The target is uroporphyrin-III C-methyltransferase from Alphaproteobacteria. The site considered here consists mostly of loops and a short strand near its N-terminus, where nonpolar side chains lie beside charged ones, some contributed by a later part of the chain.

Target sequence: MARFPLIVARVYDPPESMVGAHLLVDRLWPRGISKARLRPDDWPKEVTPSTALRQWLHADPGRWPEFRERYEAELAANPAAVERCLDWCRKGPVTLLTAAHDRDHNHAVVLRDWLDARL

The binder is a 63-residue minibinder that meets this site with its second and third helices.

Starting sequence: QDNYEPLTEEELASLTEMEKATLEEVQRAMRYLKEKYPGDPDAIRLRKEIWDSLLKWVRSQRQ

In silico complex, binder last:
């Protein structure tokens, strides 16, 4: 099957700019957005960073390079959660949604690269 | 005034029907952002992310 575009966007971006299936890849529901407004096609919580890892990065954002490695290790250890996302990616374009403020240094970017390498 | 890499003439000429449909969806999303949020750095960045994802996809089909 052909691979499709795989995009990272923020939950606060306009819904008109979201392409394909919308996967919420945060463990917690984003603040300030109703379920009726966001309406993700899936919410694969099990693919998100562990609570410990998320808190560890939050304590010191300078840990980003090591966070990437640690999160990749979590993804490697959780192939069923990764496969749930890959199933969406094989069907059409996917937008991964996160509330993270830093568009370059967030877990959704790591997840996008992980999925992209396995498509 | 967006500076992103265009599809080549050869790529444009060889788009499959699925690629054409996806390109139209991408262009619609990018056009919305440009019209609604002109000059907004977040919108400019999002348009680039969307476009780069399309480019990567189209080019991967040709390897």
């Amino acid at each position: 099957m052909a691979r499709f575009p795989l995009i990272v966007a923020r939950v606060y971006d306009p819904p008109e700019s979201m392409v394909g299936a919308h996967l919420l890849v945060d463990r917690l529901w984003p603040r300030g957005i109703s379920k009726a407004r966001l309406r993700p096609d899936d919410w694969p919580k099990e693919v998100t960073p562990s609570t410990a890892l998320r808190q560890w990065l939050h304590a010191d954002p300078g840990r980003w390079p090591e966070f990437r490695e640690r999160y990749e290790a979590e993804l490697a250890a959780n192939p069923a959660a990764v496969e749930r996302c890959l199933d969406w990616c094989r069907k059409g374009p996917v937008t991964l949604l996160t509330a993270a403020h830093d568009r370059d240094h967030n877990h959704a970017v790591v997840l996008r690269d992980w999925l992209d390498a396995r498509l | 005034q967006d500076n992103y890499e265009p599809l080549t003439e050869e790529e444009l000429a060889s788009l499959t029907e699925m690629e054409k449909a996806t390109l139209e969806e991408v262009q619609r999303a990018m056009r919305y952002l440009k019209e609604k949020y002109p000059g907004d750095p977040d919108a400019i960045r999002l348009r680039k992310e969307i476009w780069d994802s399309l480019l990567k996809w189209v080019r991967s089909q040709r390897q």

All structures and effects described here come from computational prediction, and none has been confirmed by experiment. Every mutation is in the binder, and each variant is built on and compared with the baseline, the best design so far.

What does L33Y+E49V+I50L+Q61Y do to affinity? In the starting binder, L33 rests on target P14 and S17, I50 rests on target I7, and Q61 grazes target A2 and R3. Binder E49 hydrogen-bonds to the backbone of target V8 and forms a salt bridge with target R112. Predicted affinity falls sharply. The variant has no reliable pose, so the loss cannot be traced to any one contact.

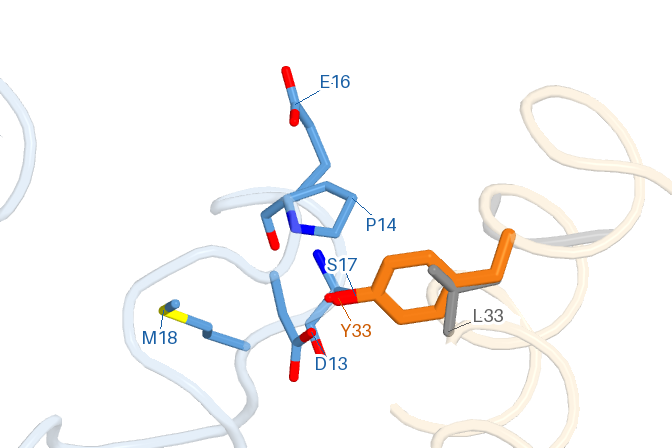
L33Y is overlaid on the earlier pose near target P14 and S17, with the old side chain gray, the new one orange and target residues blue. Only one of the repeated predictions is pictured each time, with dashes for its possible hydrogen bonds; a bond that most other predictions lack is treated as absent in the text.

Is A29K+R45V+E49K+S60N a poorer binder than the baseline? Binder A29 lies against target S17, R45 touches target R103 and pairs with target D104, E49 pairs with target R112, and S60 brushes target R3. Yes, it is predicted to be much poorer, with no dependable placement. Removing the binder's half of these salt bridges may contribute, as may the long lysine replacing alanine.

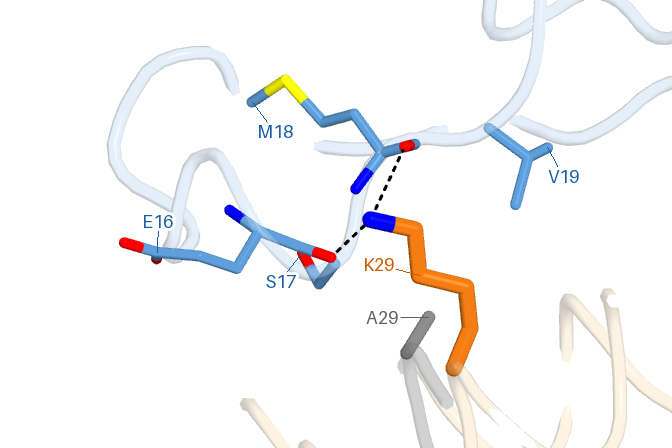
A29K is shown beside target E16, S17, M18 and V19.

Is the S53F variant worse at binding than the baseline? Binder S53, in helix 3, sits against target P5 and I7 and hydrogen-bonds to the backbone of target L6. Yes, it is computed to be far worse, and no clear pose emerges. A serine this close to the target backbone probably leaves no room for a ring.

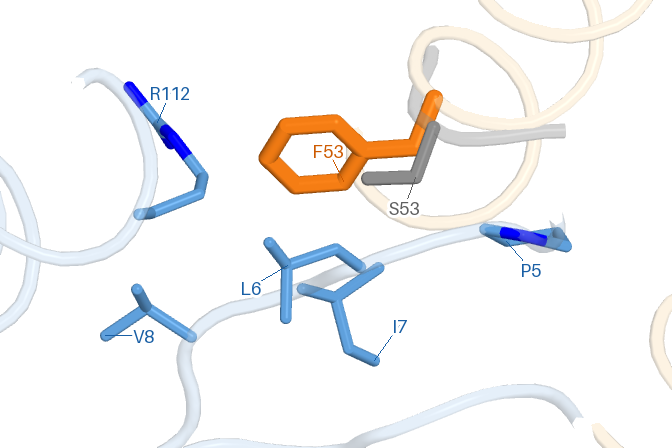
S53F is shown with target P5, L6, I7, V8 and R112.

If the baseline acquires T22Y+L33H+R45D+W57L, which way does binding move? Binder T22 touches target P5, L33 touches target P14 and S17, and R45 pairs with target D104. Binder W57 covers target R3, F4 and P5 and hydrogen-bonds to the backbone of that arginine. Predicted binding moves steeply downward, leaving the pose uncertain. Aspartate could repel target D104 and leucine offers less surface than tryptophan, but neither effect is isolated.

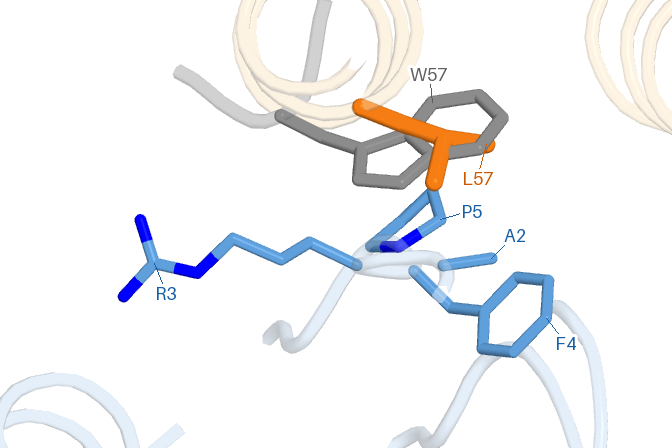
W57L is shown against target A2, R3, F4 and P5.

Would E25A+Y37M+S53W outcompete the baseline? Binder E25 contacts target V19 and hydrogen-bonds to the backbone of target G20, the binder's loop residue Y37 leans on target P14, and S53 adjoins target P5 and I7. No, it is expected to lose by a wide margin. There is no trustworthy pose to inspect, though the earlier S53F result suggests that tryptophan crowds this position too.

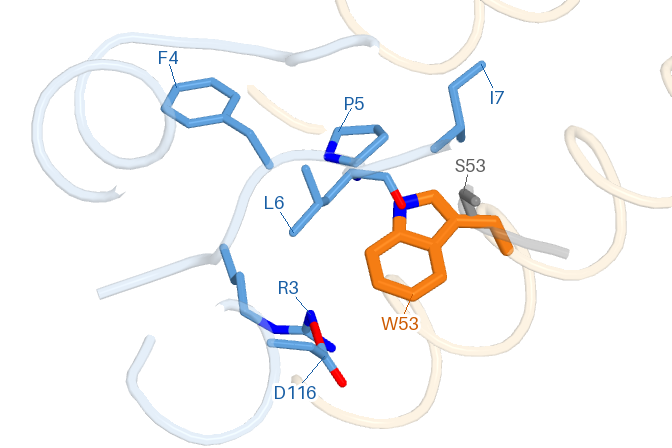
S53W is shown among target P5, L6, I7 and D116.

Does R45Q make the association less stable? Binder R45, in helix 3, forms a salt bridge with target D104 but also lies against the like-charged target R103. Yes, the modelled association is less stable, and its geometry is unresolved. Neutral glutamine gives up both the attraction and the repulsion, so the salt bridge and packing seem to be worth more than the repulsion costs.

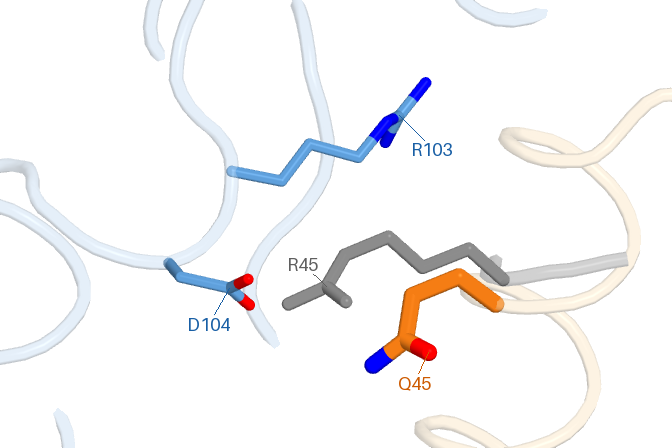
R45Q is shown with target R103 and D104.

How does E25K+Y37I+L46F affect affinity? Binder E25 meets target V19 and G20, Y37 meets target P14, and L46 lies against target D13. Computed affinity drops heavily, and the binder cannot be placed with confidence. A charge reversal, a lost ring and an added ring arrive together, and the contacts cannot say which matters.

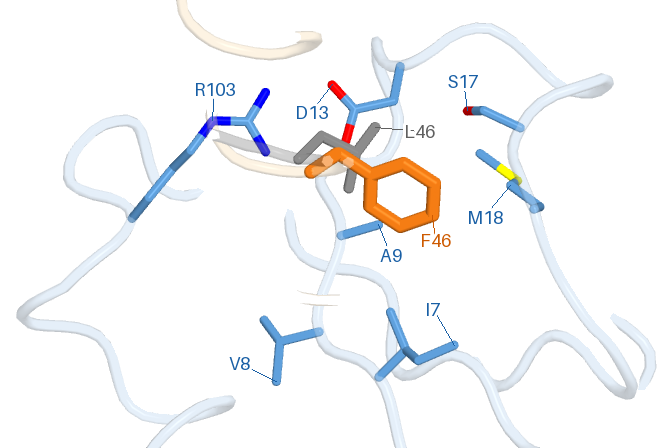
L46F is overlaid on the earlier pose near target D13, S17 and R103.

Is L46M a poorer binder than the baseline? The leucine, in helix 3, presents a nonpolar side chain to the acidic target D13. Yes, the prediction is poorer, again without a reliable pose. One possibility is that methionine adds flexibility while offering the aspartate no charge to pair with.

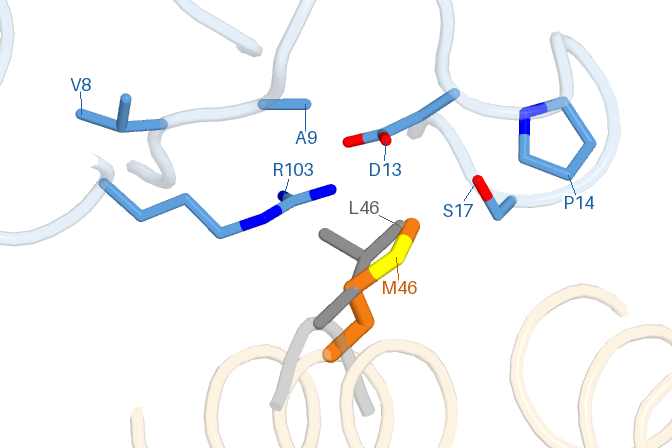
L46M is shown near target A9, D13, S17 and R103.

Does W57Y bind worse than the baseline? The tryptophan, late in helix 3, spans target R3, F4 and P5 and donates a hydrogen bond to the backbone of target R3. No, it is predicted to bind far better, and it becomes the baseline. Tyrosine covers the same residues without that hydrogen bond. The smaller ring may fit this stretch more comfortably, although the contacts alone do not explain the gain.

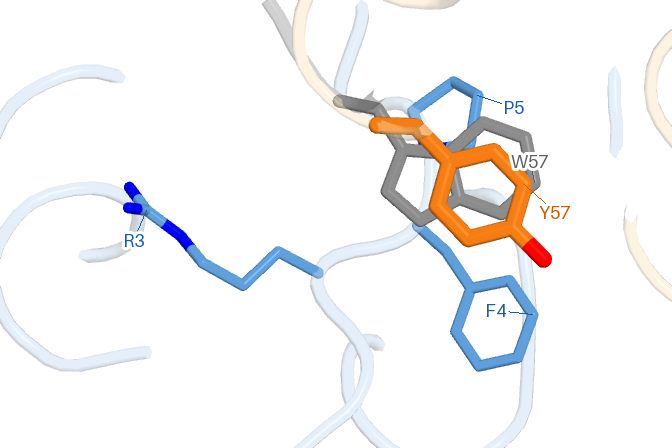
W57Y is shown against target R3, F4 and P5.

Where does binding go if this baseline acquires M18E+Y32F+E49D+S53A? Binder M18 touches target F4, and Y32 lies on target P14 and E16, hydrogen-bonding to the latter. Binder E49 now only grazes target V8, while S53 rests on target P5 and I7 without its earlier hydrogen bond. Modelled binding moves upward, and all four mutations are carried forward.

Binder E18, F32 and A53 keep their predecessors' packing partners, while D49 makes no lasting contact. Alanine favors helices and suits a tight nonpolar spot, so it may help, but the gain belongs to the set.

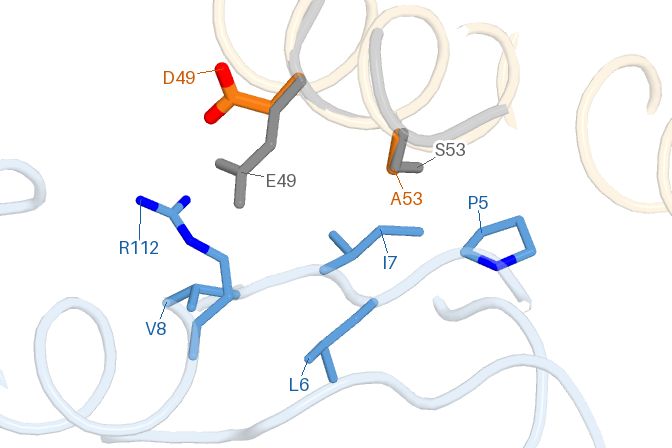
S53A and E49D are shown with target P5, L6, I7, V8 and R112.

Would F32Y outcompete the new baseline? Binder F32, in helix 2, lies across target P14 and E16. Plausibly not, since the two look evenly matched in prediction, and the baseline keeps phenylalanine. The restored hydroxyl hydrogen-bonds to target E16 again, but it may merely replace a similar bond to water, for little net gain.

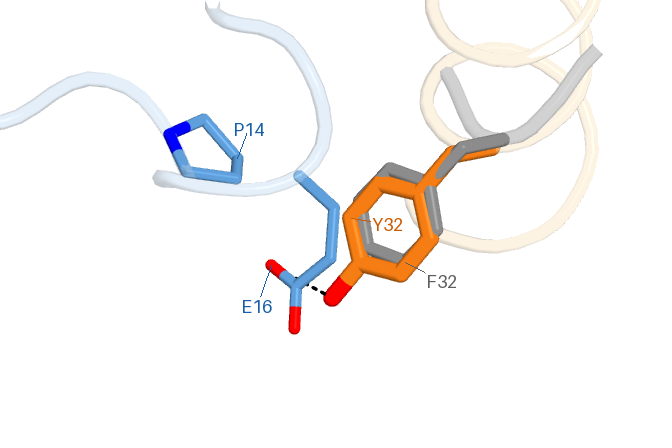
F32Y is shown beside target P14 and E16.

Does R45Q+L46N+K56R+Q61F destabilize the association? Binder R45 and K56 form salt bridges with target D104 and D116 respectively, L46 touches target D13, and Q61 skims target R3. Yes, the association is predicted to be less stable. The binder adopts a different pose, in which its N46 meets target R70 and the other new residues find no steady partner. The lost salt bridges may have helped to hold the earlier orientation.

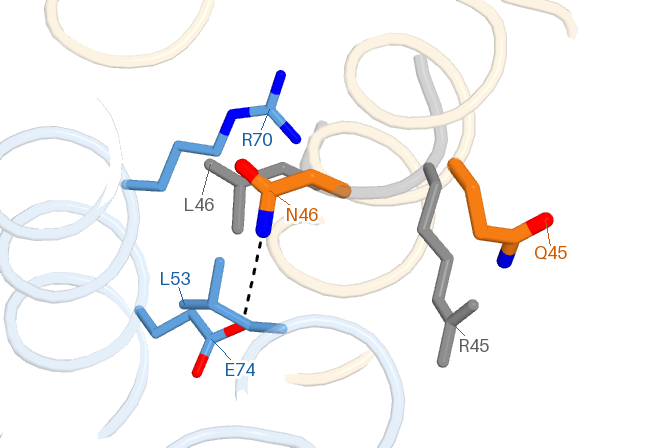
L46N and R45Q are shown near target L53, R70 and E74, with the old binder overlaid on the new pose.

What effect does T22L have on affinity? Binder T22, in helix 2, rests against target P5. Predicted affinity decreases greatly. Leucine still touches target P5 and also reaches target P93, so the contacts offer no obvious cause. Its longer shape may fit poorly here, a reminder that an added contact need not be a favorable one.

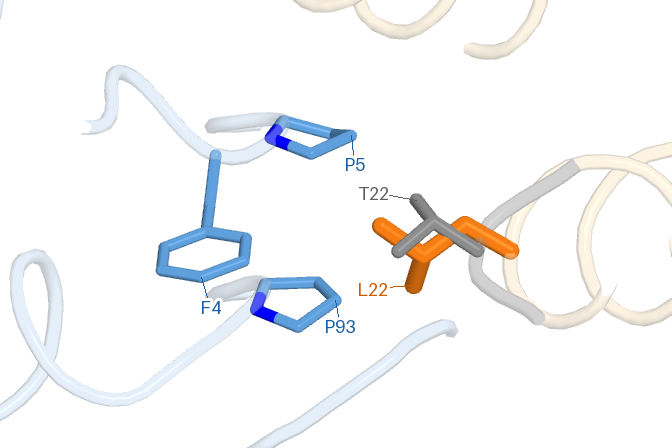
T22L is shown with target F4, P5 and P93.

Is E25S+R45N+K56R+Y57D a poorer binder than the baseline? Binder E25 engages target V19 and G20, R45 and K56 pair with target D104 and D116, and Y57 covers target R3, F4 and P5. Yes, it is computed to be far poorer, with no credible pose. Putting a small acid where a ring covered largely nonpolar surface is a likely cost, though the other mutations may share the blame.

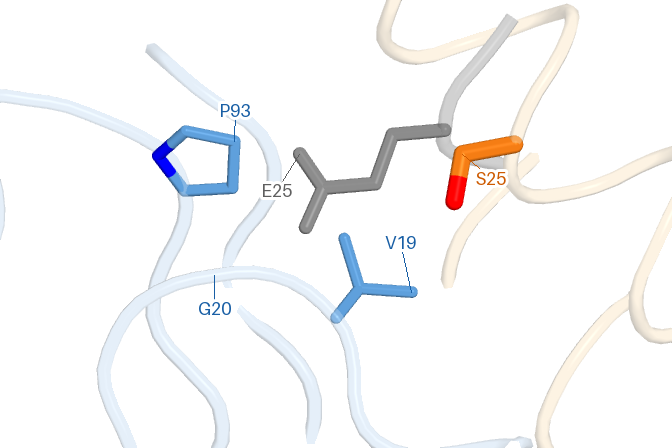
E25S is overlaid on the earlier pose near target V19, G20 and P93.

Is V26L+I50L+Y57F+S60Q worse at binding? Binder V26 only just reaches target V19, I50 sits on target I7, Y57 covers target R3, F4 and P5, and S60 has no regular partner. No, predicted binding is comparable, and the baseline stays.

Binder L26 touches target P5 and V19, L50 touches target I7 and V19, Q60 reaches target R3, and F57 keeps the tyrosine's partners. Meanwhile, binder A53 loses touch with target P5. Gains and losses may cancel, and the tyrosine hydroxyl appears dispensable in this combination.

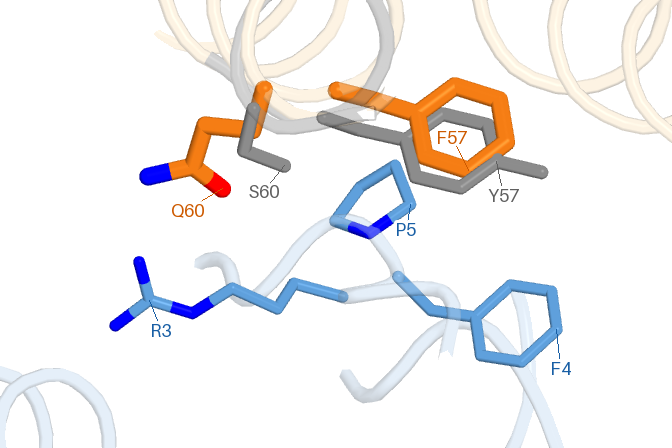
Y57F and S60Q are shown against target R3, F4 and P5.

If the baseline takes on T22V+E25D+L46R, in which direction does binding shift? Binder T22 touches target P5, E25 contacts target V19 and the backbone of target G20, and L46 lies on target D13. Predicted binding shifts upward, and this variant becomes the baseline.

Binder R46 forms a salt bridge with target D13 and hydrogen-bonds to the side chain and backbone of target S17, despite lying against the positive target R103. Binder V22 touches target F4, P5 and P93, while the shorter D25 keeps only a glancing contact. Elsewhere, binder R28 gains hydrogen bonds to the backbone of target E16 and M18, binder L33 leaves target P14, and binder D42 comes near the like-charged target D13. Arginine plausibly suits its polar surroundings, and valine, unlike leucine, keeps threonine's compact branched shape, but neither is tested alone.

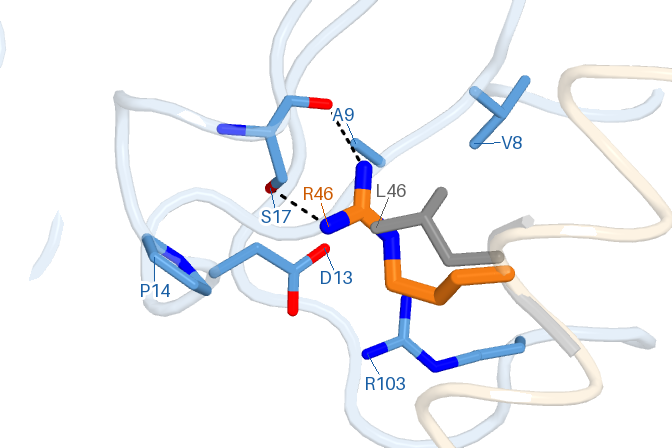
L46R is shown among target D13, P14, S17 and R103.

Would A29E outcompete this baseline? Binder A29, in helix 2, sits directly against target S17. No, it is expected to lose badly, and no convincing pose is found. Glutamate may be too large for the gap, and its charge may be unwelcome near target E16.

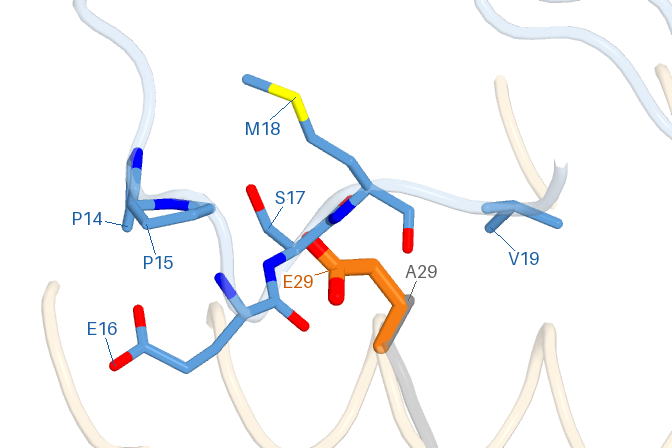
A29E is overlaid on the earlier pose beside target E16, S17 and M18.

The best design in the series is therefore the starting binder with M18E+T22V+E25D+Y32F+L46R+E49D+S53A+W57Y. It is predicted to bind far better than the start, and its interface is modelled with confidence.

Final sequence: QDNYEPLTEEELASLTEEEKAVLEDVQRAMRFLKEKYPGDPDAIRRRKDIWDALLKYVRSQRQ

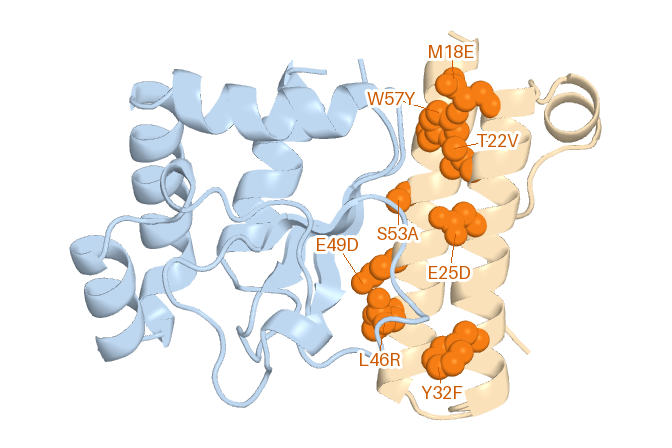
The final complex is shown with the target pale blue, the binder pale orange and the side chains that differ from the start as orange spheres.

Against this target, the predictions favor a closely fitted nonpolar patch flanked by charge pairs. Binder position 57 does best with a single aromatic ring over target R3, F4 and P5, with tyrosine the best supported and phenylalanine tolerated in combination. Beside it, the favored design has a small residue such as alanine at 53, an aliphatic one at 50 against target I7, and a compact branched one such as valine at 22. Along the target loop from P14 to S17, it has alanine at binder position 29 and a ring at 32, with or without a hydroxyl. Binder L33 and Y37 also rest on this loop, though neither is varied alone.

For the charged part of the site, the predictions favor keeping binder R45 opposite target D104. The best design also pairs binder R46 with target D13, binder D42 with target R103, and binder K56 with target D116, although their separate contributions are unknown. The predictions argue against large rings at binder position 53, leucine at 22, glutamate at 29, methionine at 46 and the loss of arginine at 45.